Mutating a minibinder against an HTH cro/C1-type domain

The target is an HTH cro/C1-type domain-containing protein from an Alphaproteobacteria bacterium, or possibly one domain of it. The site is a largely hydrophobic surface of helices and loops, edged with charged side chains. The binder is a 92-residue minibinder with two helices. Every structure and change in binding described here is a prediction, not a measurement.

Target sequence: MTDEDLAAQVASNSDAALLPVEIDVKAIRATSNLSQVKFARMFGIKPATLRNWEQGRTTPEGPARALLTIIKNDPEAAFKALQITTRS

Starting binder sequence: SIEEELRELEKLLRILRFLKIAAIEFMEAVKRRLKRLRRRLRESRDPEERRRLRRAIERYEEYYDTAERILNTVLERLRELEEEDRRLRRMQ

Modelled complex:
Amino acid sequence: MTDEDLAAQVASNSDAALLPVEIDVKAIRATSNLSQVKFARMFGIKPATLRNWEQGRTTPEGPARALLTIIKNDPEAAFKALQITTRS
Amino acid sequence: SIEEELRELEKLLRILRFLKIAAIEFMEAVKRRLKRLRRRLRESRDPEERRRLRRAIERYEEYYDTAERILNTVLERLRELEEEDRRLRRMQ
């Protein structure tokens, strides 16, 4: 039994499911031409977290998954919405 | 034109407001799951189960931390863009 199997078993009767969704995070970052560090900084997250997502060691969940999906579908709008930290 | 700037700004605000809600709802769901995992850990006497629970708790704590970081970035940007929206509307 894996750690995630046990967590799902413990939580299964009362919580919303936190299901992995396959997202090619490296491909999505590539559309921006940003490094892992700069891309992670745009989200306000740790570069190590982004690296783990790209390596498949962990999966983006919740708002991270939503944001990456938005970037995939409309990168210009997503980057403008979040880019304030690169301007001043 | 000011009208074009307002339309673009509203699109960005919609994205950020969606992400805010997604982050808040996810963080609440993660909190509920953590409560259950922590309760199960307190009740467990099986060393292998306890180790698995501790690793699962650590993973869910990381989910919460990541969502909170994204929420904070979104909230900061929302404040700035809402101020810009007000500024542009005053120029009309």

At the start, the binder's first helix lays L12, I15, L16, F18 and L19 along the target's helical surface between A66 and L82. Its second helix crosses the target's F43 to K46, W53 and P63. The middle of the binder meets the target's N-terminal segment, M1 to D15. Mutations always refer to binder residues, and each mutant is compared with the reference, the best design so far.

The first mutant, L12->W, is predicted to be strongly affinity-reducing. The leucine rests against the target's A77, K80 and A81. Tryptophan leaves K80 and reaches the target's I70 and A78, and the binder moves, losing I15's contact with target A77 and E8's salt bridge to target K80. The ring seems to win its new contacts by unsettling its neighbors.

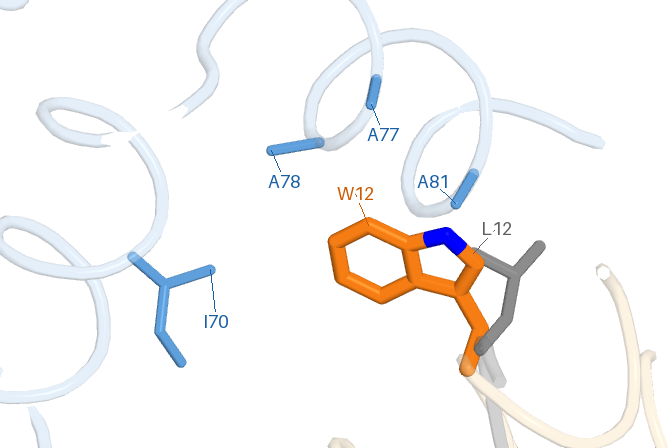
L12->W near target I70, A77, A78 and A81, with the old binder overlaid on the new pose, the old side chain gray, the new one orange and target residues blue. Here and below, any dashes link polar atoms that lie close in one sampled model; the discussion ignores those that don't recur across predictions.

If the binder is edited by L16->Q + V30->I + R52->W, it is expected to bind much less strongly. No reliable placement emerges. Previously, L16 covered target A81 and L82, V30 had no lasting contact, and R52 touched target D3 and L6 and hydrogen-bonded to the M1 backbone. A polar glutamine on a hydrophobic patch is a plausible culprit, but the mutations cannot be separated.

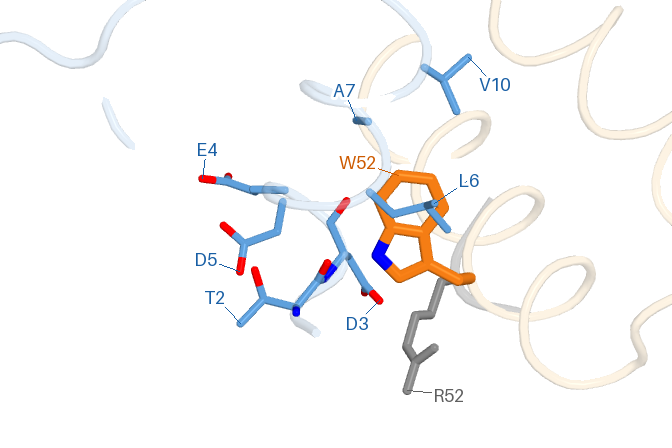
R52->W near target D3, L6 and V10, with the mutant overlaid on the earlier pose.

The L16->F mutant seems, in the model, to bind far less strongly than the reference. Phenylalanine keeps target A81 but loses L82, while the binder's K11 and I15 leave target A77 and its E8 parts from target K80. A flat, rigid ring probably fits this spot less well than branched leucine.

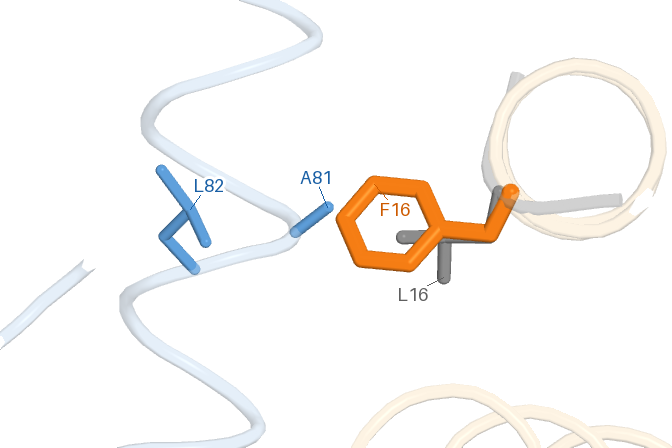
L16->F beside target A81 and L82, with the old binder overlaid on the new pose.

With R55->M + T73->V + R77->K, the binder keeps its predicted affinity. Methionine gives up the salt bridge to target D3. Valine lacks threonine's hydroxyl, so it loses the hydrogen bond to the target's F43 backbone and only grazes that area. Lysine trades arginine's hydrogen bonds to the backbone of target K80 and A81 for contact with L82 and Q83. These polar links appear dispensable, unless the changes offset one another.

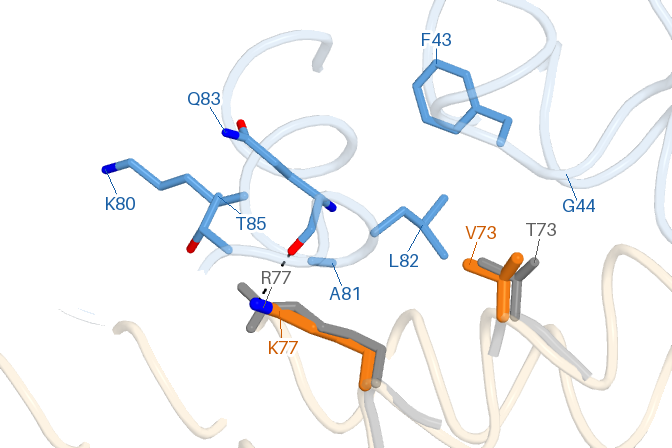
R77->K and T73->V near target F43, G44, A81, L82 and Q83.

For predicted binding, L19->Y is severely detrimental. The leucine nestles against the target's A66, L67 and I70, whereas the mutant cannot be placed with confidence. This hydrophobic spot likely depends on leucine's shape and accommodates a long ring with a polar tip poorly.

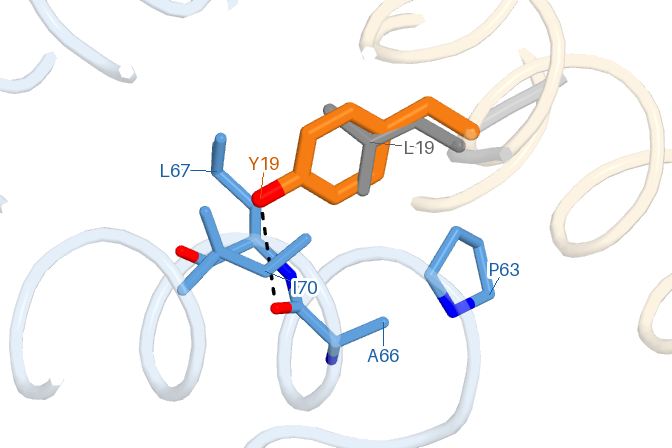
L19->Y near target P63, A66, L67 and I70.

If F26->Y is tested, it should, by prediction, come out behind the reference. The ring still lies over target E61, G62 and P63, and its new hydroxyl hydrogen-bonds to E61. The binder's R33 loses its salt bridge to target D15, but the contacts do not clearly explain the decline. An added hydrogen bond need not pay, since both partners must give up water to form it.

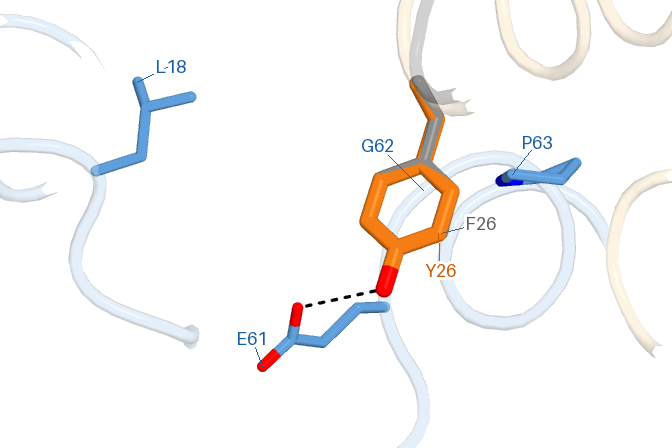
F26->Y near target L18, E61, G62 and P63.

The next mutant, E62->Q, is classed as affinity-reducing in the prediction. Glutamate hydrogen-bonds to target T49, while glutamine makes no lasting contact. The two are nearly the same size, so the charged carboxylate, a stronger hydrogen-bond acceptor than the amide, is probably what matters.

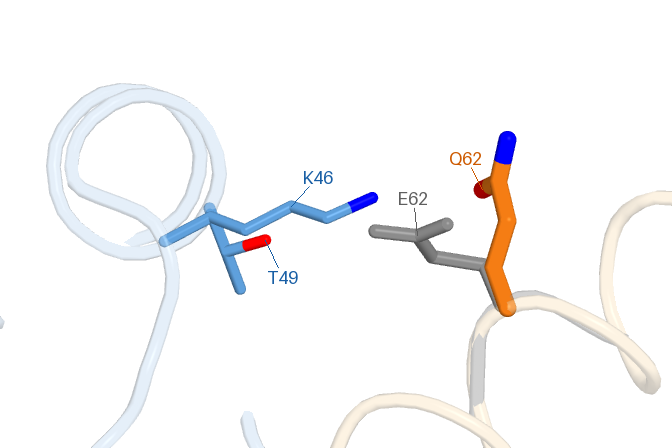
E62->Q near target K46 and T49.

Edited by Y60->K + Y63->L + R77->Y, the binder is predicted to hold the target less strongly. Position 60 leaves target A7 and just brushes S14, while position 63 stays against target E61. Tyrosine at 77 hydrogen-bonds to the target's M42 backbone instead of K80 and A81. The binder settles differently, drawing K11 and L12 away from target A77. That rearrangement may be the cost, though no single mutation can be blamed.

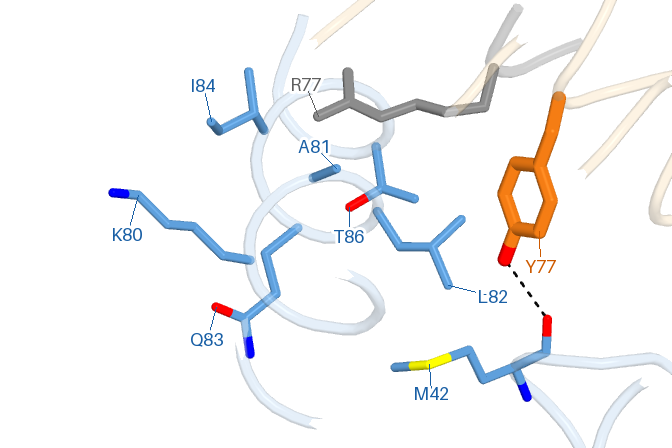
R77->Y near target M42, K80, A81, L82 and I84.

It seems from the modelling that L19->F + L37->M + R69->Q binds far less strongly than the reference. The mutant finds no dependable position. In the reference, L19 meets the target's A66, L67 and I70, L37 meets its A7 and V10, and R69 lies along its G44 to K46. Given the tyrosine result, another ring at 19 is the leading suspect, although it is not tested alone.

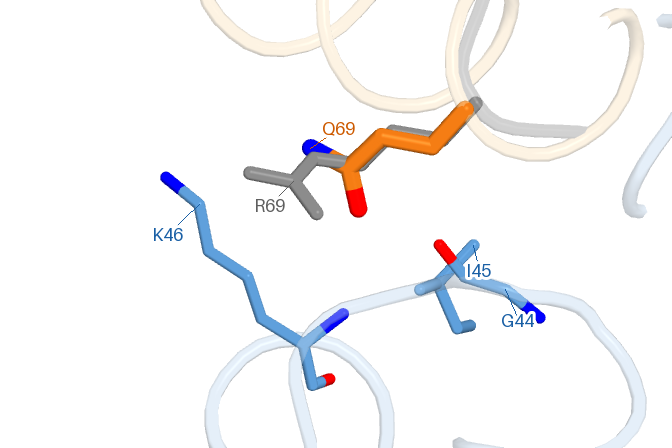
R69->Q near target G44, I45 and K46, with the mutant overlaid on the earlier pose.

The R52->H + R55->N + I70->F mutant loses a great deal of predicted affinity. Histidine and asparagine both let go of the target's N-terminal segment. At binder position 70, isoleucine touches target I45, P63 and A64, whereas phenylalanine touches P63 and L67. The binder's L16 also loses target L82. Since R55 was replaced earlier without evident cost, a poorly fitting ring at 70 is a reasonable but unproven explanation.

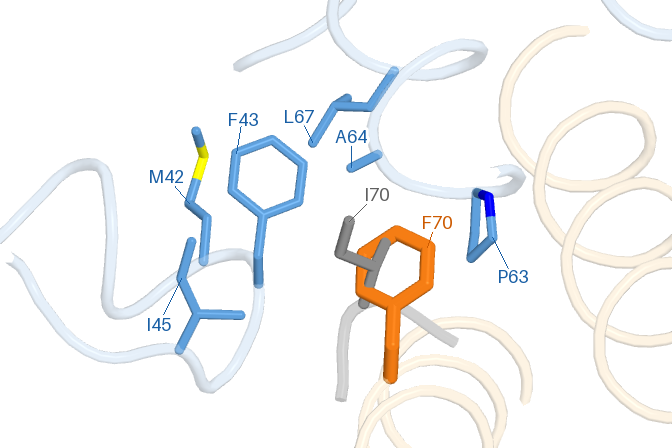
I70->F near target F43, I45, P63, A64 and L67.

For binding to the target, L12->F + L19->I + R69->S is computed to be highly detrimental. Phenylalanine retains leucine's partners, target A77, K80 and A81. Isoleucine at 19 keeps the target's L67 and I70 but loses its A66. Serine gives up target I45 and K46 and hydrogen-bonds to the G44 backbone. Position 19 may be sensitive even to where its side chain branches, but the other mutations could contribute.

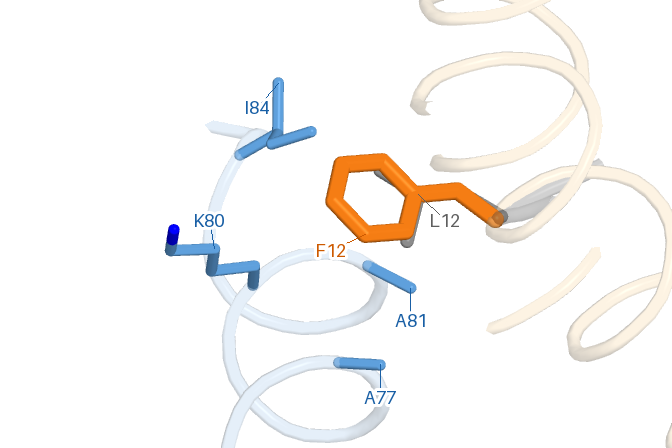
L12->F near target A77, K80, A81 and I84.

Put to the test, L12->K + R33->D + A67->Q should fall far behind the reference in predicted binding. The model gives no trustworthy arrangement. Lysine brings a positive charge near target K80, aspartate replaces an arginine paired with target D15, and glutamine needs more room than the alanine against target P63. Charge repulsion or crowding could each be responsible.

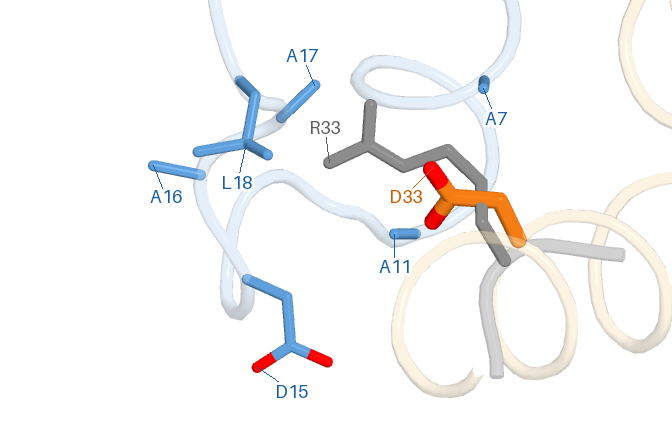
R33->D near target A11, D15 and L18.

The L53->Y mutant is classed as affinity-neutral in the model. Leucine touches target L6, while tyrosine has no persistent partner, and the binder's R33 also releases target A11 and D15. Losing these at no evident cost suggests that the target's N-terminal segment contributes little.

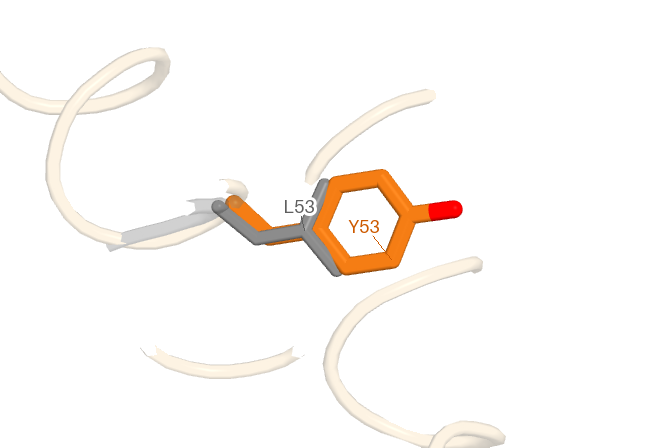
L53->Y with the old binder overlaid on the new pose and no target residue near enough to draw.

If the binder is edited by R69->G, it is predicted to bind more strongly. Arginine lies along target G44, I45 and K46, with its positive charge close to that of the lysine. Glycine only skims target F43 and G44, and the binder repositions, again dropping the link from R33 to target D15. Relief of repulsion, extra room or both may explain the gain. Glutamine and serine also removed the charge, but their accompanying mutations, including changes at L19, may have masked any benefit. This mutant becomes the reference.

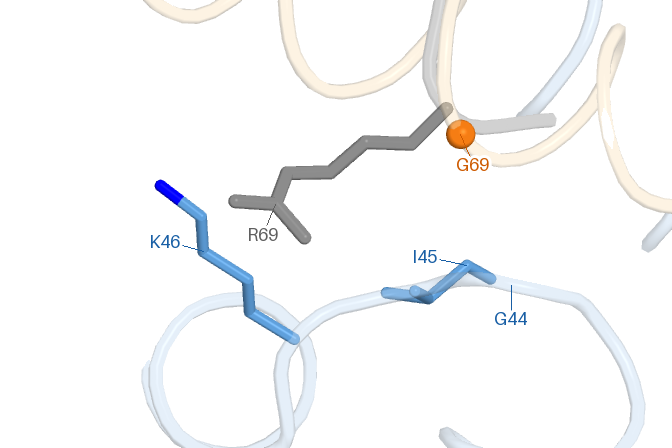
R69->G beside target G44, I45 and K46.

The L12->V + R59->A + Y60->R mutant appears to bind about as strongly as the new reference in the prediction. Valine loses target A77 but keeps K80 and A81. Positions 59 and 60, which originally met target E4 and A7, now make no lasting contact before or after mutation. A smaller hydrophobic side chain seems adequate at 12, and these changes are not carried forward.

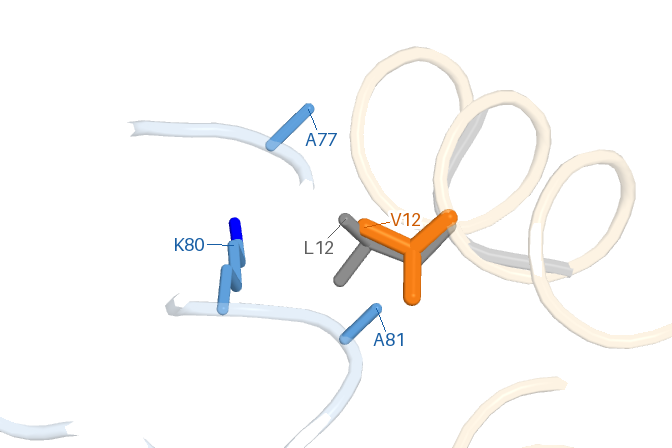
L12->V near target A77, K80 and A81.

For modelled binding, Y63->A + T66->A + A67->S is beneficial. Position 63 gives up target E61, while the new alanine at 66 still meets target W53 and the serine still meets target P63. The binder reseats itself, bringing its A22 against target P63 and letting its E62 rest against target T49 and hydrogen-bond to N52. Less bulk at 63 and 66 may let the helices sit closer, but the credit belongs to the set. All three mutations join R69->G in the reference.

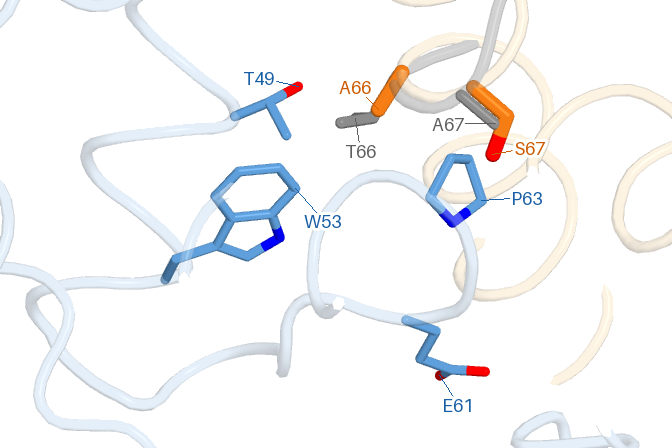
T66->A and A67->S near target T49, W53, E61 and P63, with the old binder overlaid on the new pose.

If A22->E is tested, it is expected to come out level with the reference. Both side chains touch target P63, and glutamate adds no polar link. Its nonpolar stem probably preserves the contact while the charge stays in water. The reference keeps alanine.

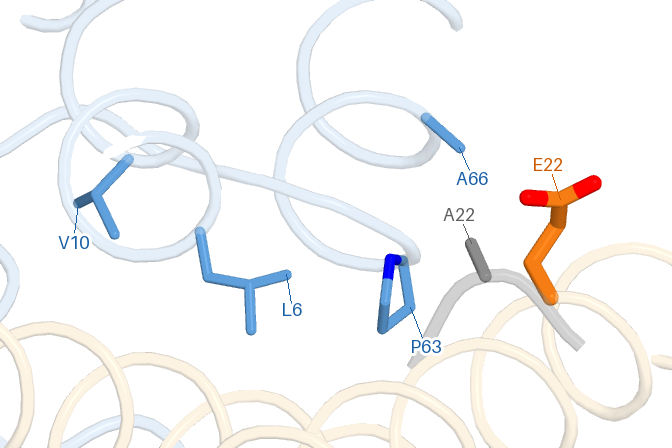
A22->E near target L6, V10, P63 and A66.

The I70->A mutant suffers a large loss of predicted affinity. In the current reference, the binder's isoleucine fits among target I45, P63, A64 and L67. With alanine, no convincing complex forms in the model. A lone methyl group presumably leaves this hydrophobic hollow unfilled, which marks the isoleucine as an anchor.

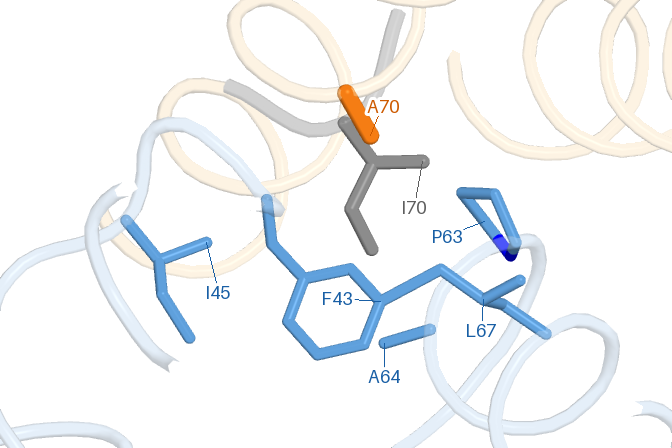
I70->A near target F43, I45, P63, A64 and L67.

The L12->Y mutant is predicted to be affinity-neutral. Tyrosine keeps target K80 and A81 but loses A77, and the binder's E8 loses its salt bridge to target K80. Position 12 can therefore take a ring, and that bridge seems optional. Tryptophan may have fared differently because it is larger or because it was tried in the earlier reference. Leucine stays.

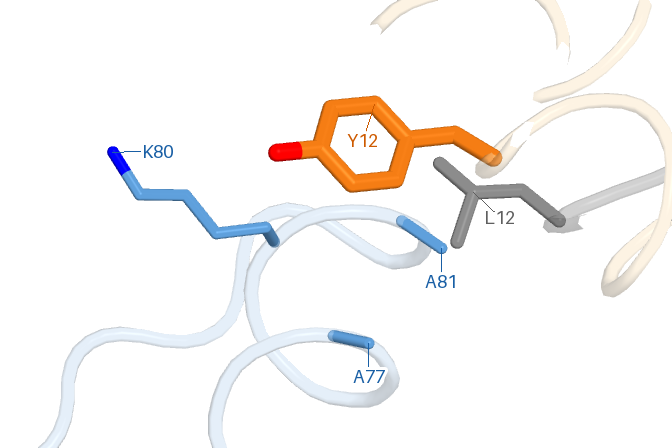
L12->Y near target A77, K80 and A81.

The best design overall carries Y63->A + T66->A + A67->S + R69->G. It is predicted to bind far better than the start, and its interface is modelled with confidence.

Final binder sequence: SIEEELRELEKLLRILRFLKIAAIEFMEAVKRRLKRLRRRLRESRDPEERRRLRRAIERYEEAYDASEGILNTVLERLRELEEEDRRLRRMQ

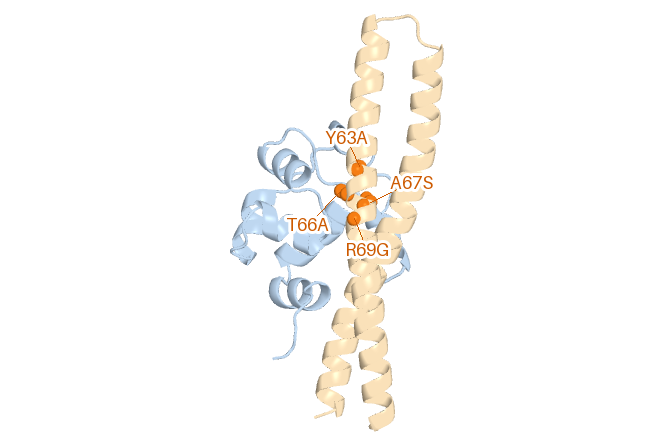
The final complex, with the target pale blue, the binder pale orange and the side chains that differ from the start as orange spheres.

Against this target, the predictions favor a well-fitted aliphatic core. The binder should keep L16 against target A81 and L82, L19 against the target's A66, L67 and I70, and its own I70 among target I45, P63, A64 and L67. Rings at 16 or 19 and alanine at 70 are best avoided, and a ring at 70 is suspect. Binder I15 and F18 extend this surface but are untested. Position 12 accepts valine or tyrosine in the later references, though tryptophan does badly in the starting design.

Around that core, the predictions prefer phenylalanine to tyrosine at binder position 26, and glutamate to glutamine at 62, where it ends up hydrogen-bonding to target N52 and T58. They favor small residues at 63, 66 and 67 as a group, and glycine over arginine at 69, beside target K46. The polar links from binder E8, T73 and R77 appear negotiable, and the final design keeps no steady hold on the target's N-terminal segment. The modelled gains come from trimming the second helix's contact face while leaving the hydrophobic anchors intact.